# Fitting a minibinder to primosomal replication protein N

How does a small helical protein grip a surface that mixes oily side chains, exposed backbone and charged groups? Nonpolar surfaces need a close fit, while polar groups need partners to replace the water they lose. A site made of strands and loops on primosomal replication protein N from Sutterella poses this problem for a 76-residue minibinder.

The target sequence, which may be one domain of the protein: MNLIEISGTLTSKEEVRYTPAGIPVFEGVFHHRSELTEANRIRKLEYDFPAIAFGALAESLNKAQMGQDVNIRGFLAPRSMKSSKLIVHITELN

The starting binder: SEQELAEKVLASIEEMLREEDLGYENAQDVMEGEVQIDRWEAAGVDPELVRRLREALRRLKPLVERYEREARRRHQ

Computed backbone of the complex, before any changes:
């Protein structure tokens, strides 16, 4: 199982690109701010995370306004086989 | 248009080749690219653009195969 849900504000995006088959790709950065409980302590979280999306979601995100707030569902994986840094792969937007 | 999309796909493949940095593109994505180029040719997209797309994809194939081979090695 590899499923995550995270909220973010769109802060930057790359110029649109396409797969060899013509599928659009979104690559961008979101700012996350939240408060949650961990080990019975309140944790205030604030950080940026990179994300990628394909197809219809990529079309929507490539048209999105900077500063737009979204709720993201997806999974964690590297951007490429050359990287060990995990990024968010978006599969749903709410 | 089909011509405009084909131009953008070519630019994207050329960037992948220049950076030697694929996302999770694999053998299936390459095969689907070959099918798409055939569709563009049949639809009358500029023959020179079709030719460039085929060459770019031909150069991309060994890079994809290398990445897939390296991924298998890491899991052995």

All structures here are computed, so every effect on binding is a prediction and not a measurement. Each round mutates the best design so far and is compared with it, and mutations carry forward only when predicted binding improves.

## The binder's loop and third helix

What happens when Glu25Val removes a charge from the binder's loop, where the glutamate forms a salt bridge with target Arg17? Predicted binding improves, and the mutation is kept. The valine rests against target Pro20, while binder Glu15 and Asp21 pair with Arg17. Binder Tyr24 also shifts from target Pro78 and His89 to the target's own Val25. The binder probably gains a nonpolar contact at little cost, because other acids take over the salt bridge.

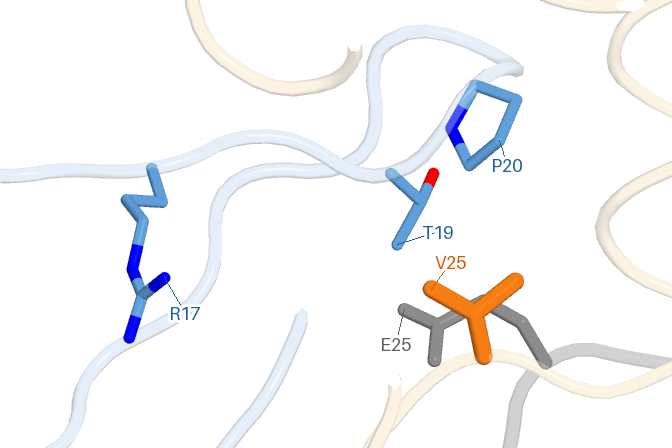
Glu25Val with target Arg17, Thr19 and Pro20, showing the old side chain in gray, the new one in orange and target residues in blue. Each close-up shows one of several predicted models, with close polar atoms joined by dashes; a bond that most other predictions lack is treated as absent in the text.

How does Arg74Phe fare in the third helix? The arginine donates a hydrogen bond to the backbone of target Met81 and lies against Lys82. Predicted binding is essentially unchanged, so Arg74 stays. Phenylalanine finds no lasting contact with the target, which suggests that the arginine's interactions contribute little.

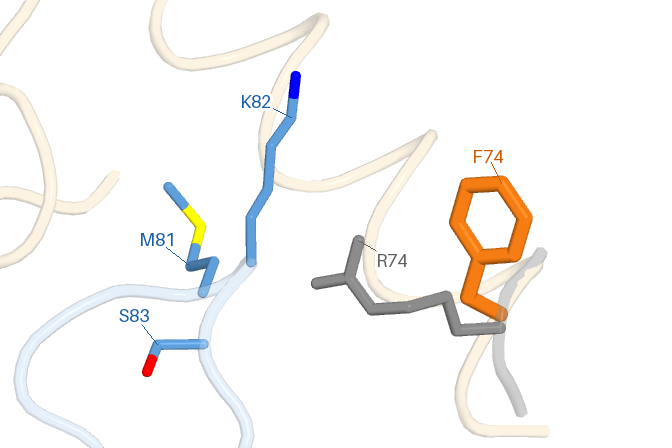
Arg74Phe with target Met81, Lys82 and Ser83.

## Around the target's proline and alanine

What follows when Ile13Tyr and Gly33Met are made together? Ile13, in the first helix, sits against target Pro20, and Gly33, in the second, just grazes Pro20 and Ala21. Predicted binding is greatly reduced. The binder can no longer be placed reliably on the target. Crowding around the proline is plausible, but the effects of the two mutations cannot be separated.

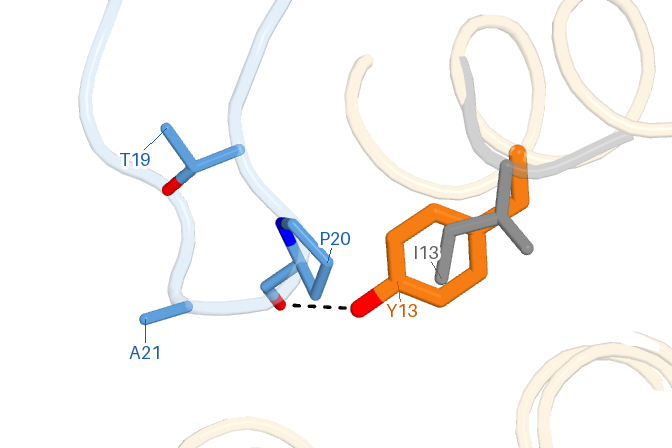
Ile13Tyr with target Thr19, Pro20 and Ala21.

What does Leu57Tyr do where the third helix's leucine meets target Pro20? It reduces predicted binding. Tyrosine keeps that contact and adds a hydrogen bond to the proline's backbone, but binder Gln36 leaves target Ala21 and binder Asp21 loses its salt bridge to target Arg17. Accommodating the ring may cost more than the new bond returns.

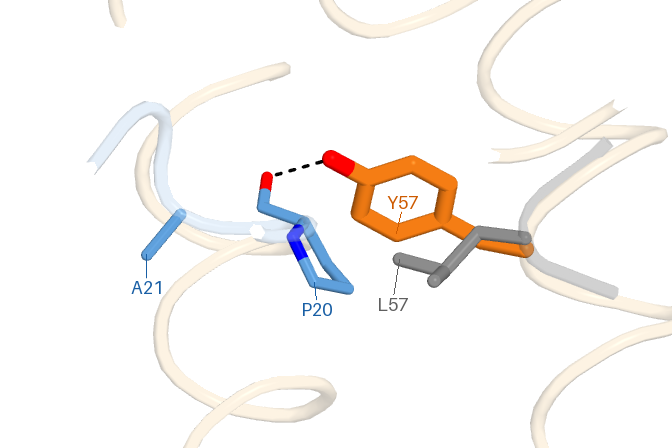
Leu57Tyr with target Pro20 and Ala21.

How does the binder respond to Gly33Leu alone, at the glycine that skims target Pro20 and Ala21? Predicted binding is sharply reduced. Leucine reaches Pro20 and several other binder residues make new contacts nearby, but binder Leu57 and Gln36 lose theirs with Pro20 and Ala21, respectively. Glycine's lack of a side chain probably leaves the room this target loop needs.

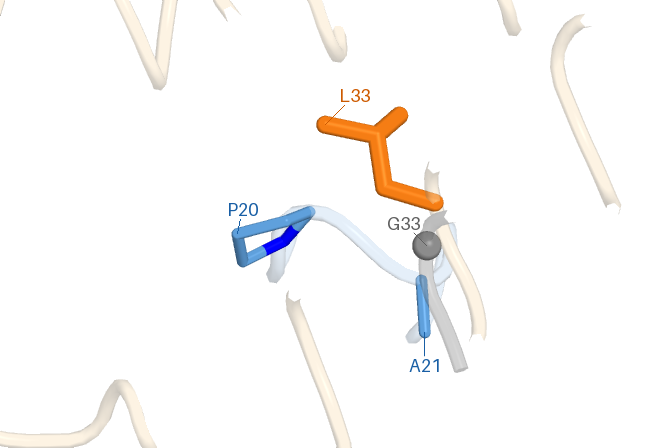
Gly33Leu with target Pro20 and Ala21.

What comes of pairing Val9Ile with Asp21Ser? Binder Val9 touches target Tyr18 and Pro20, while Asp21 forms salt bridges with target Arg17 and Arg79. The result is a large reduction in predicted binding. Isoleucine contacts target Pro20 and Gly22, and serine offers only a hydrogen bond to Arg79. Extra bulk, lost charge or both could be responsible.

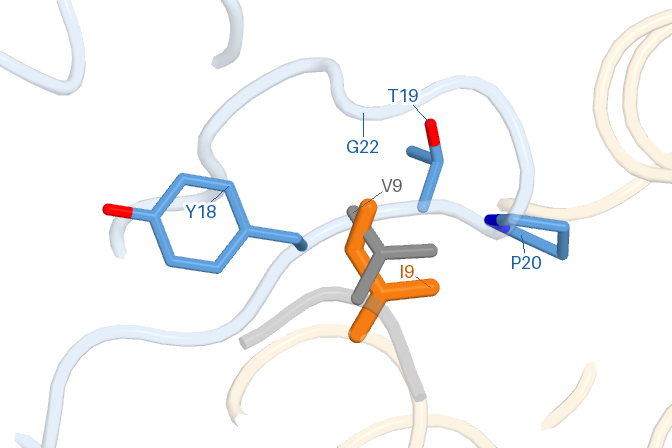
Val9Ile with target Tyr18, Thr19, Pro20 and Gly22.

## The faces of the first and third helices

Does Tyr67Leu matter, given that this binder tyrosine leans on target Lys82? Predicted binding stays about level, and the tyrosine is retained. Leucine lies against the same lysine, so the contact does not appear to require an aromatic ring.

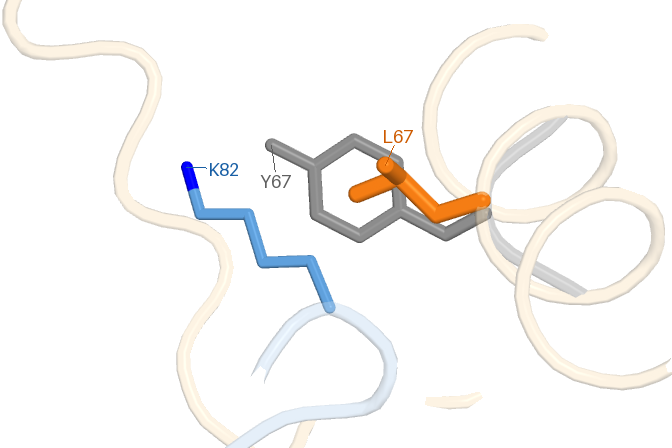
Tyr67Leu with target Lys82.

What is the effect of Leu5Ile, which reshapes a first-helix side chain resting on target Tyr18? Predicted binding is reduced. Isoleucine only brushes target Gly22, and binder Ser12 also stops packing against Tyr18. The two side chains have the same atoms, but leucine branches farther from the backbone, which probably positions it better to meet the ring.

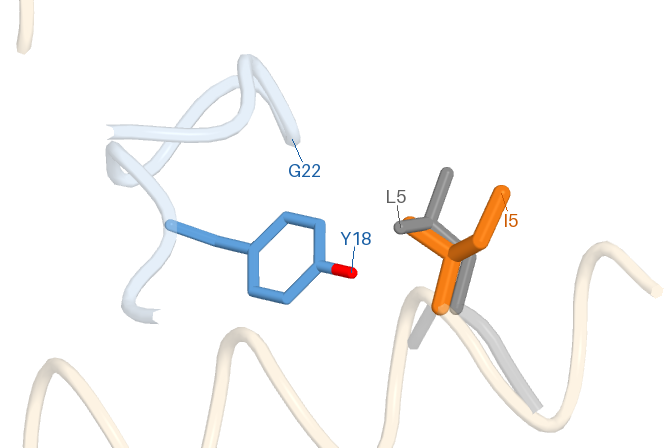
Leu5Ile with target Tyr18 and Gly22.

How do Val9Gln and Gln36Leu work in combination? Beforehand, Val9 contacts target Tyr18 and Pro20, and Gln36 contacts target Ala21. The pair reduces predicted binding severely. Gln9 forms hydrogen bonds with the backbone of target Thr19 and Pro20, while Leu36 hardly reaches the target. Binder Leu5 and Ile13 lose their hold on Tyr18 and Pro20, respectively. The new bonds seem not to compensate for disturbed packing, though neither mutation can be singled out.

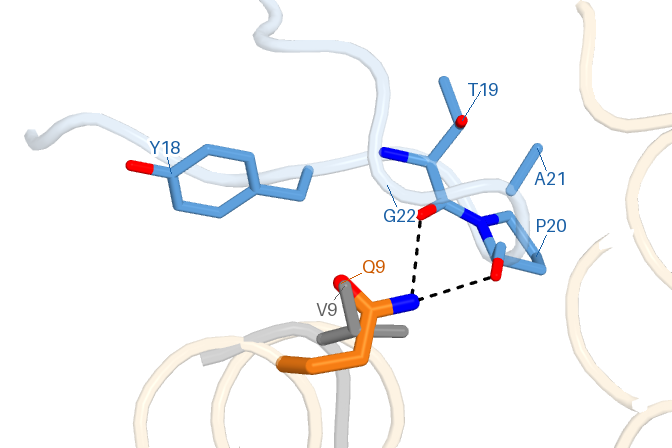
Val9Gln with target Tyr18, Thr19, Pro20, Ala21 and Gly22.

What if Glu15Gln neutralizes one of the binder acids paired with target Arg17? There is no appreciable change in predicted binding, and Glu15 remains. Glutamine still lies against the arginine without forming a salt bridge. That bridge may be dispensable because binder Asp21 also pairs with Arg17.

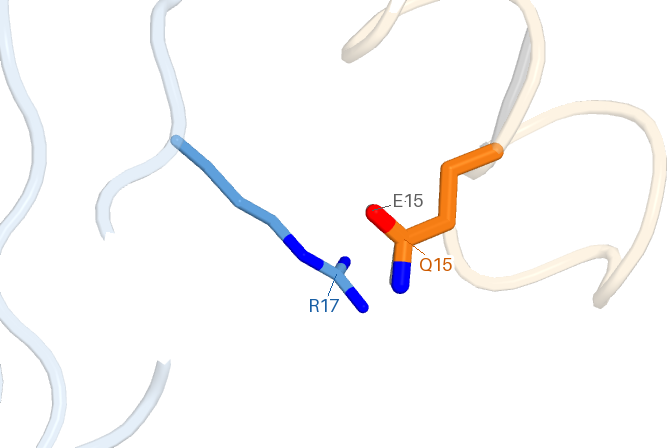
Glu15Gln with target Arg17.

Where does Leu5Ser lead, with a small polar residue replacing the leucine on target Tyr18? It leads to reduced predicted binding. Serine makes no persistent target contact. Together with the isoleucine result, this suggests that position 5 needs both nonpolar surface and a shape that delivers it to Tyr18.

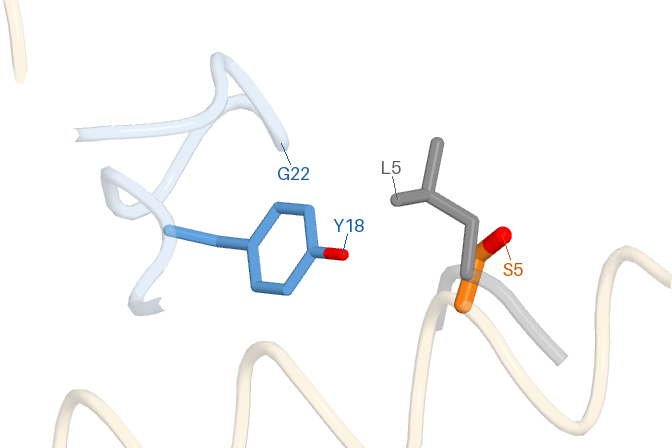
Leu5Ser with target Tyr18 and Gly22.

What happens with Ser12Leu plus Asp29Leu? Binder Ser12 touches target Tyr18 and forms a hydrogen bond with its backbone, whereas Asp29 only grazes target Pro20. Together they reduce predicted binding. Leu12 meets target Arg17 and Tyr18, and Leu29 meets Thr19, but binder Val9 leaves Tyr18, Ile13 leaves Pro20 and Asp21 separates from Arg17. Losing serine's hydrogen bond may matter, although binder Tyr24 now bonds to that backbone, and either leucine could disturb the fit.

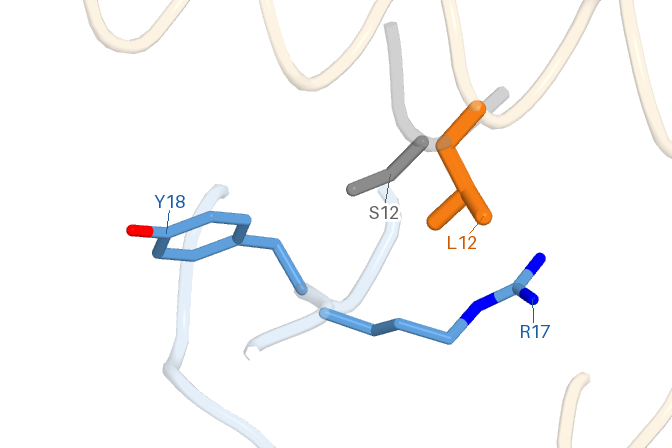
Ser12Leu with target Arg17 and Tyr18.

## The target's basic side chains and neighboring proline

How does Tyr67Asp affect the binder, putting an acid in place of the ring against target Lys82? Predicted binding is improved, making this the best design so far. Aspartate keeps the lysine contact, although binder Arg66 now brings a like charge close to Lys82 and binder Tyr24 leaves target Ile52. Since neutral leucine makes no difference here, attraction between opposite charges is the likely benefit, even without a salt bridge at this stage.

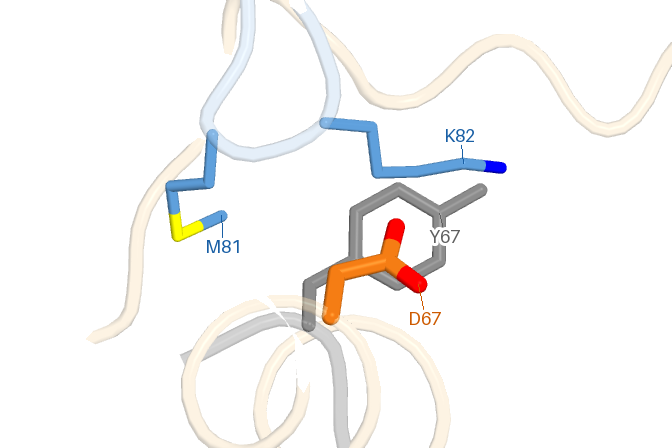
Tyr67Asp with target Met81 and Lys82.

What does Leu57Val change by shortening a side chain that touches target Pro20? Predicted binding holds about steady, and leucine stays. Valine has no consistent target contact, and binder Arg74 comes off target Lys82. Set beside the tyrosine result, this suggests that position 57 tolerates a lost contact more readily than added bulk.

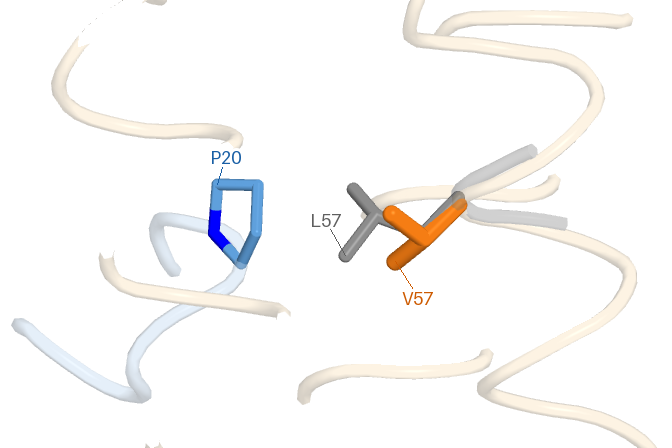
Leu57Val with target Pro20.

What results from Asp21Arg, which reverses the charge of the loop residue bridging target Arg17 and Arg79? Predicted binding is reduced. Both salt bridges disappear, and the new arginine sits close to Arg79. Replacing attraction with repulsion is the simplest explanation.

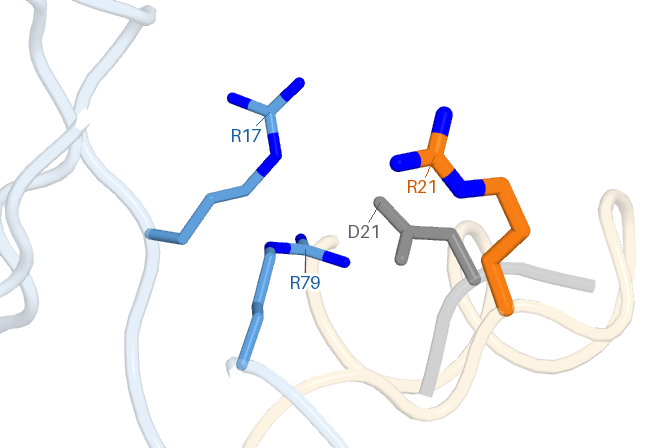
Asp21Arg with target Arg17 and Arg79.

How is Val9Phe received, with the binder's valine currently resting on target Pro20? A steep reduction in predicted binding follows. No dependable bound arrangement emerges, so there are no new contacts to interpret. Every replacement tried here is larger than valine, which points to limited space, though only this round isolates the position.

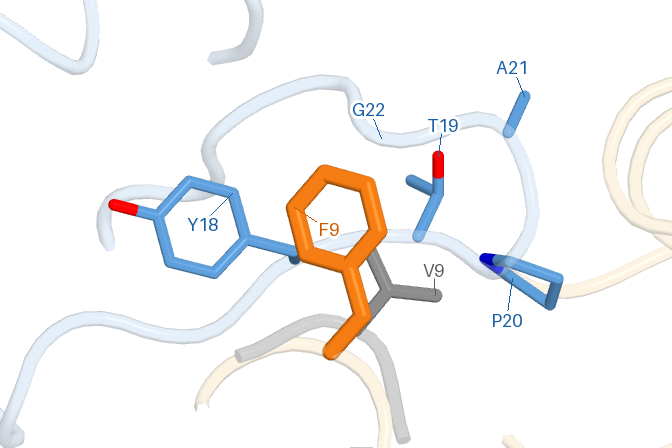
Val9Phe with target Tyr18, Thr19, Pro20, Ala21 and Gly22.

What does Glu15Gln do in the design carrying Asp67, where the glutamate only brushes target Arg17? Predicted binding is again much the same, and the mutation is not kept. Glutamine makes equally faint contact, consistent with a minor role for this position.

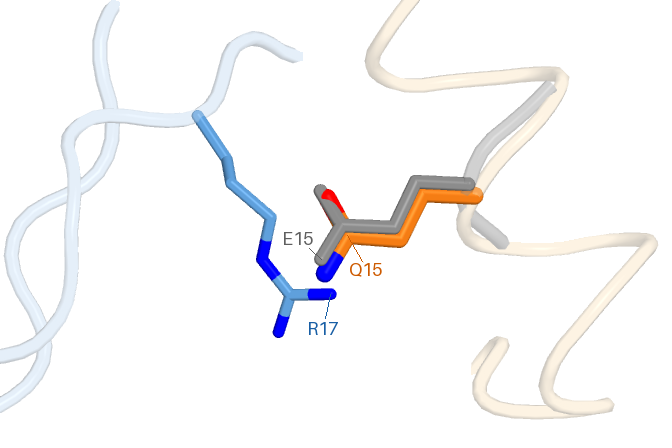
Glu15Gln beside target Arg17.

What is the outcome of Met16Trp together with Leu22Pro? Met16, in the first helix, scarcely reaches target Tyr18, and Leu22, in the binder's loop, has no stable target contact. Predicted binding improves, and both mutations are kept. Trp16 lies against target Arg17, which also gains a contact with binder Ser12 and a salt bridge with binder Glu19. Binder Asp21 exchanges target Arg17 and Arg79 for Lys82, while Pro22 stays off the target. Tryptophan's broad ring suits arginine's flat, charged group, and proline may reshape the loop, but the credit cannot be divided between them.

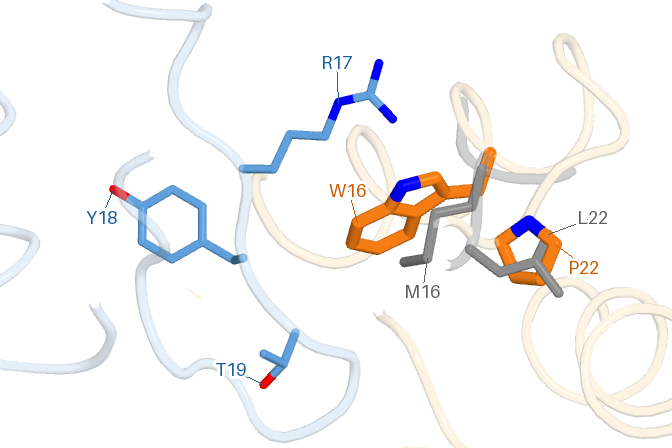
Met16Trp and Leu22Pro with target Arg17, Tyr18 and Thr19.

## The whole interface

The best design overall carries Met16Trp, Leu22Pro, Glu25Val and Tyr67Asp. Its predicted binding is greatly improved over the start, and its interface is modeled with confidence.

Its sequence: SEQELAEKVLASIEEWLREEDPGYVNAQDVMEGEVQIDRWEAAGVDPELVRRLREALRRLKPLVERDEREARRRHQ

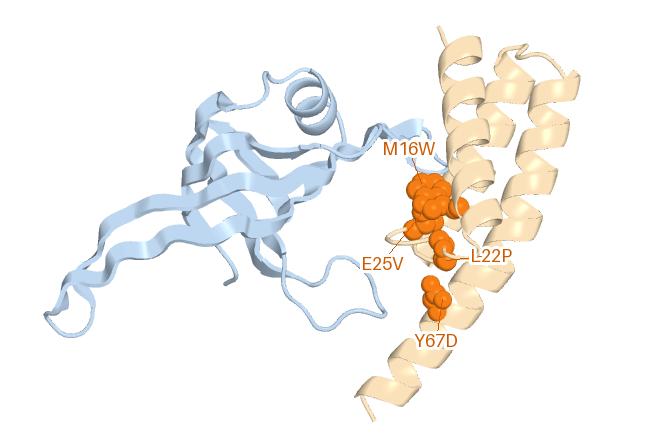
The final complex, with the target in pale blue, the binder in pale orange and the side chains that differ from the start as orange spheres.

The predictions favor a close nonpolar fit around target Tyr18 and Pro20. Binder position 5 prefers leucine against Tyr18, while Val9, Ile13 and Val25 gather around Pro20 and Gly33 appears to leave room for it. Position 57 accepts leucine or valine. Binder Ser12 supplies a hydrogen bond to the target backbone, and Tyr24 spreads across target Val25, Glu27, Ile52, Phe54 and Arg79, although no round isolates the contribution of Ser12, Ile13 or Tyr24.

Around this center, the predictions favor acids facing the target's basic residues. Binder Asp21 and Asp67 both end up in salt bridges with target Lys82, and binder Glu19 pairs with target Arg17 alongside the aromatic Trp16. The charges at binder positions 15 and 74 seem to matter little. The changes to avoid are added bulk at binder positions 9, 33 and 57, a side chain at 5 that misses target Tyr18, a positive charge at 21, and new hydrogen bonds that come at the expense of the surrounding fit.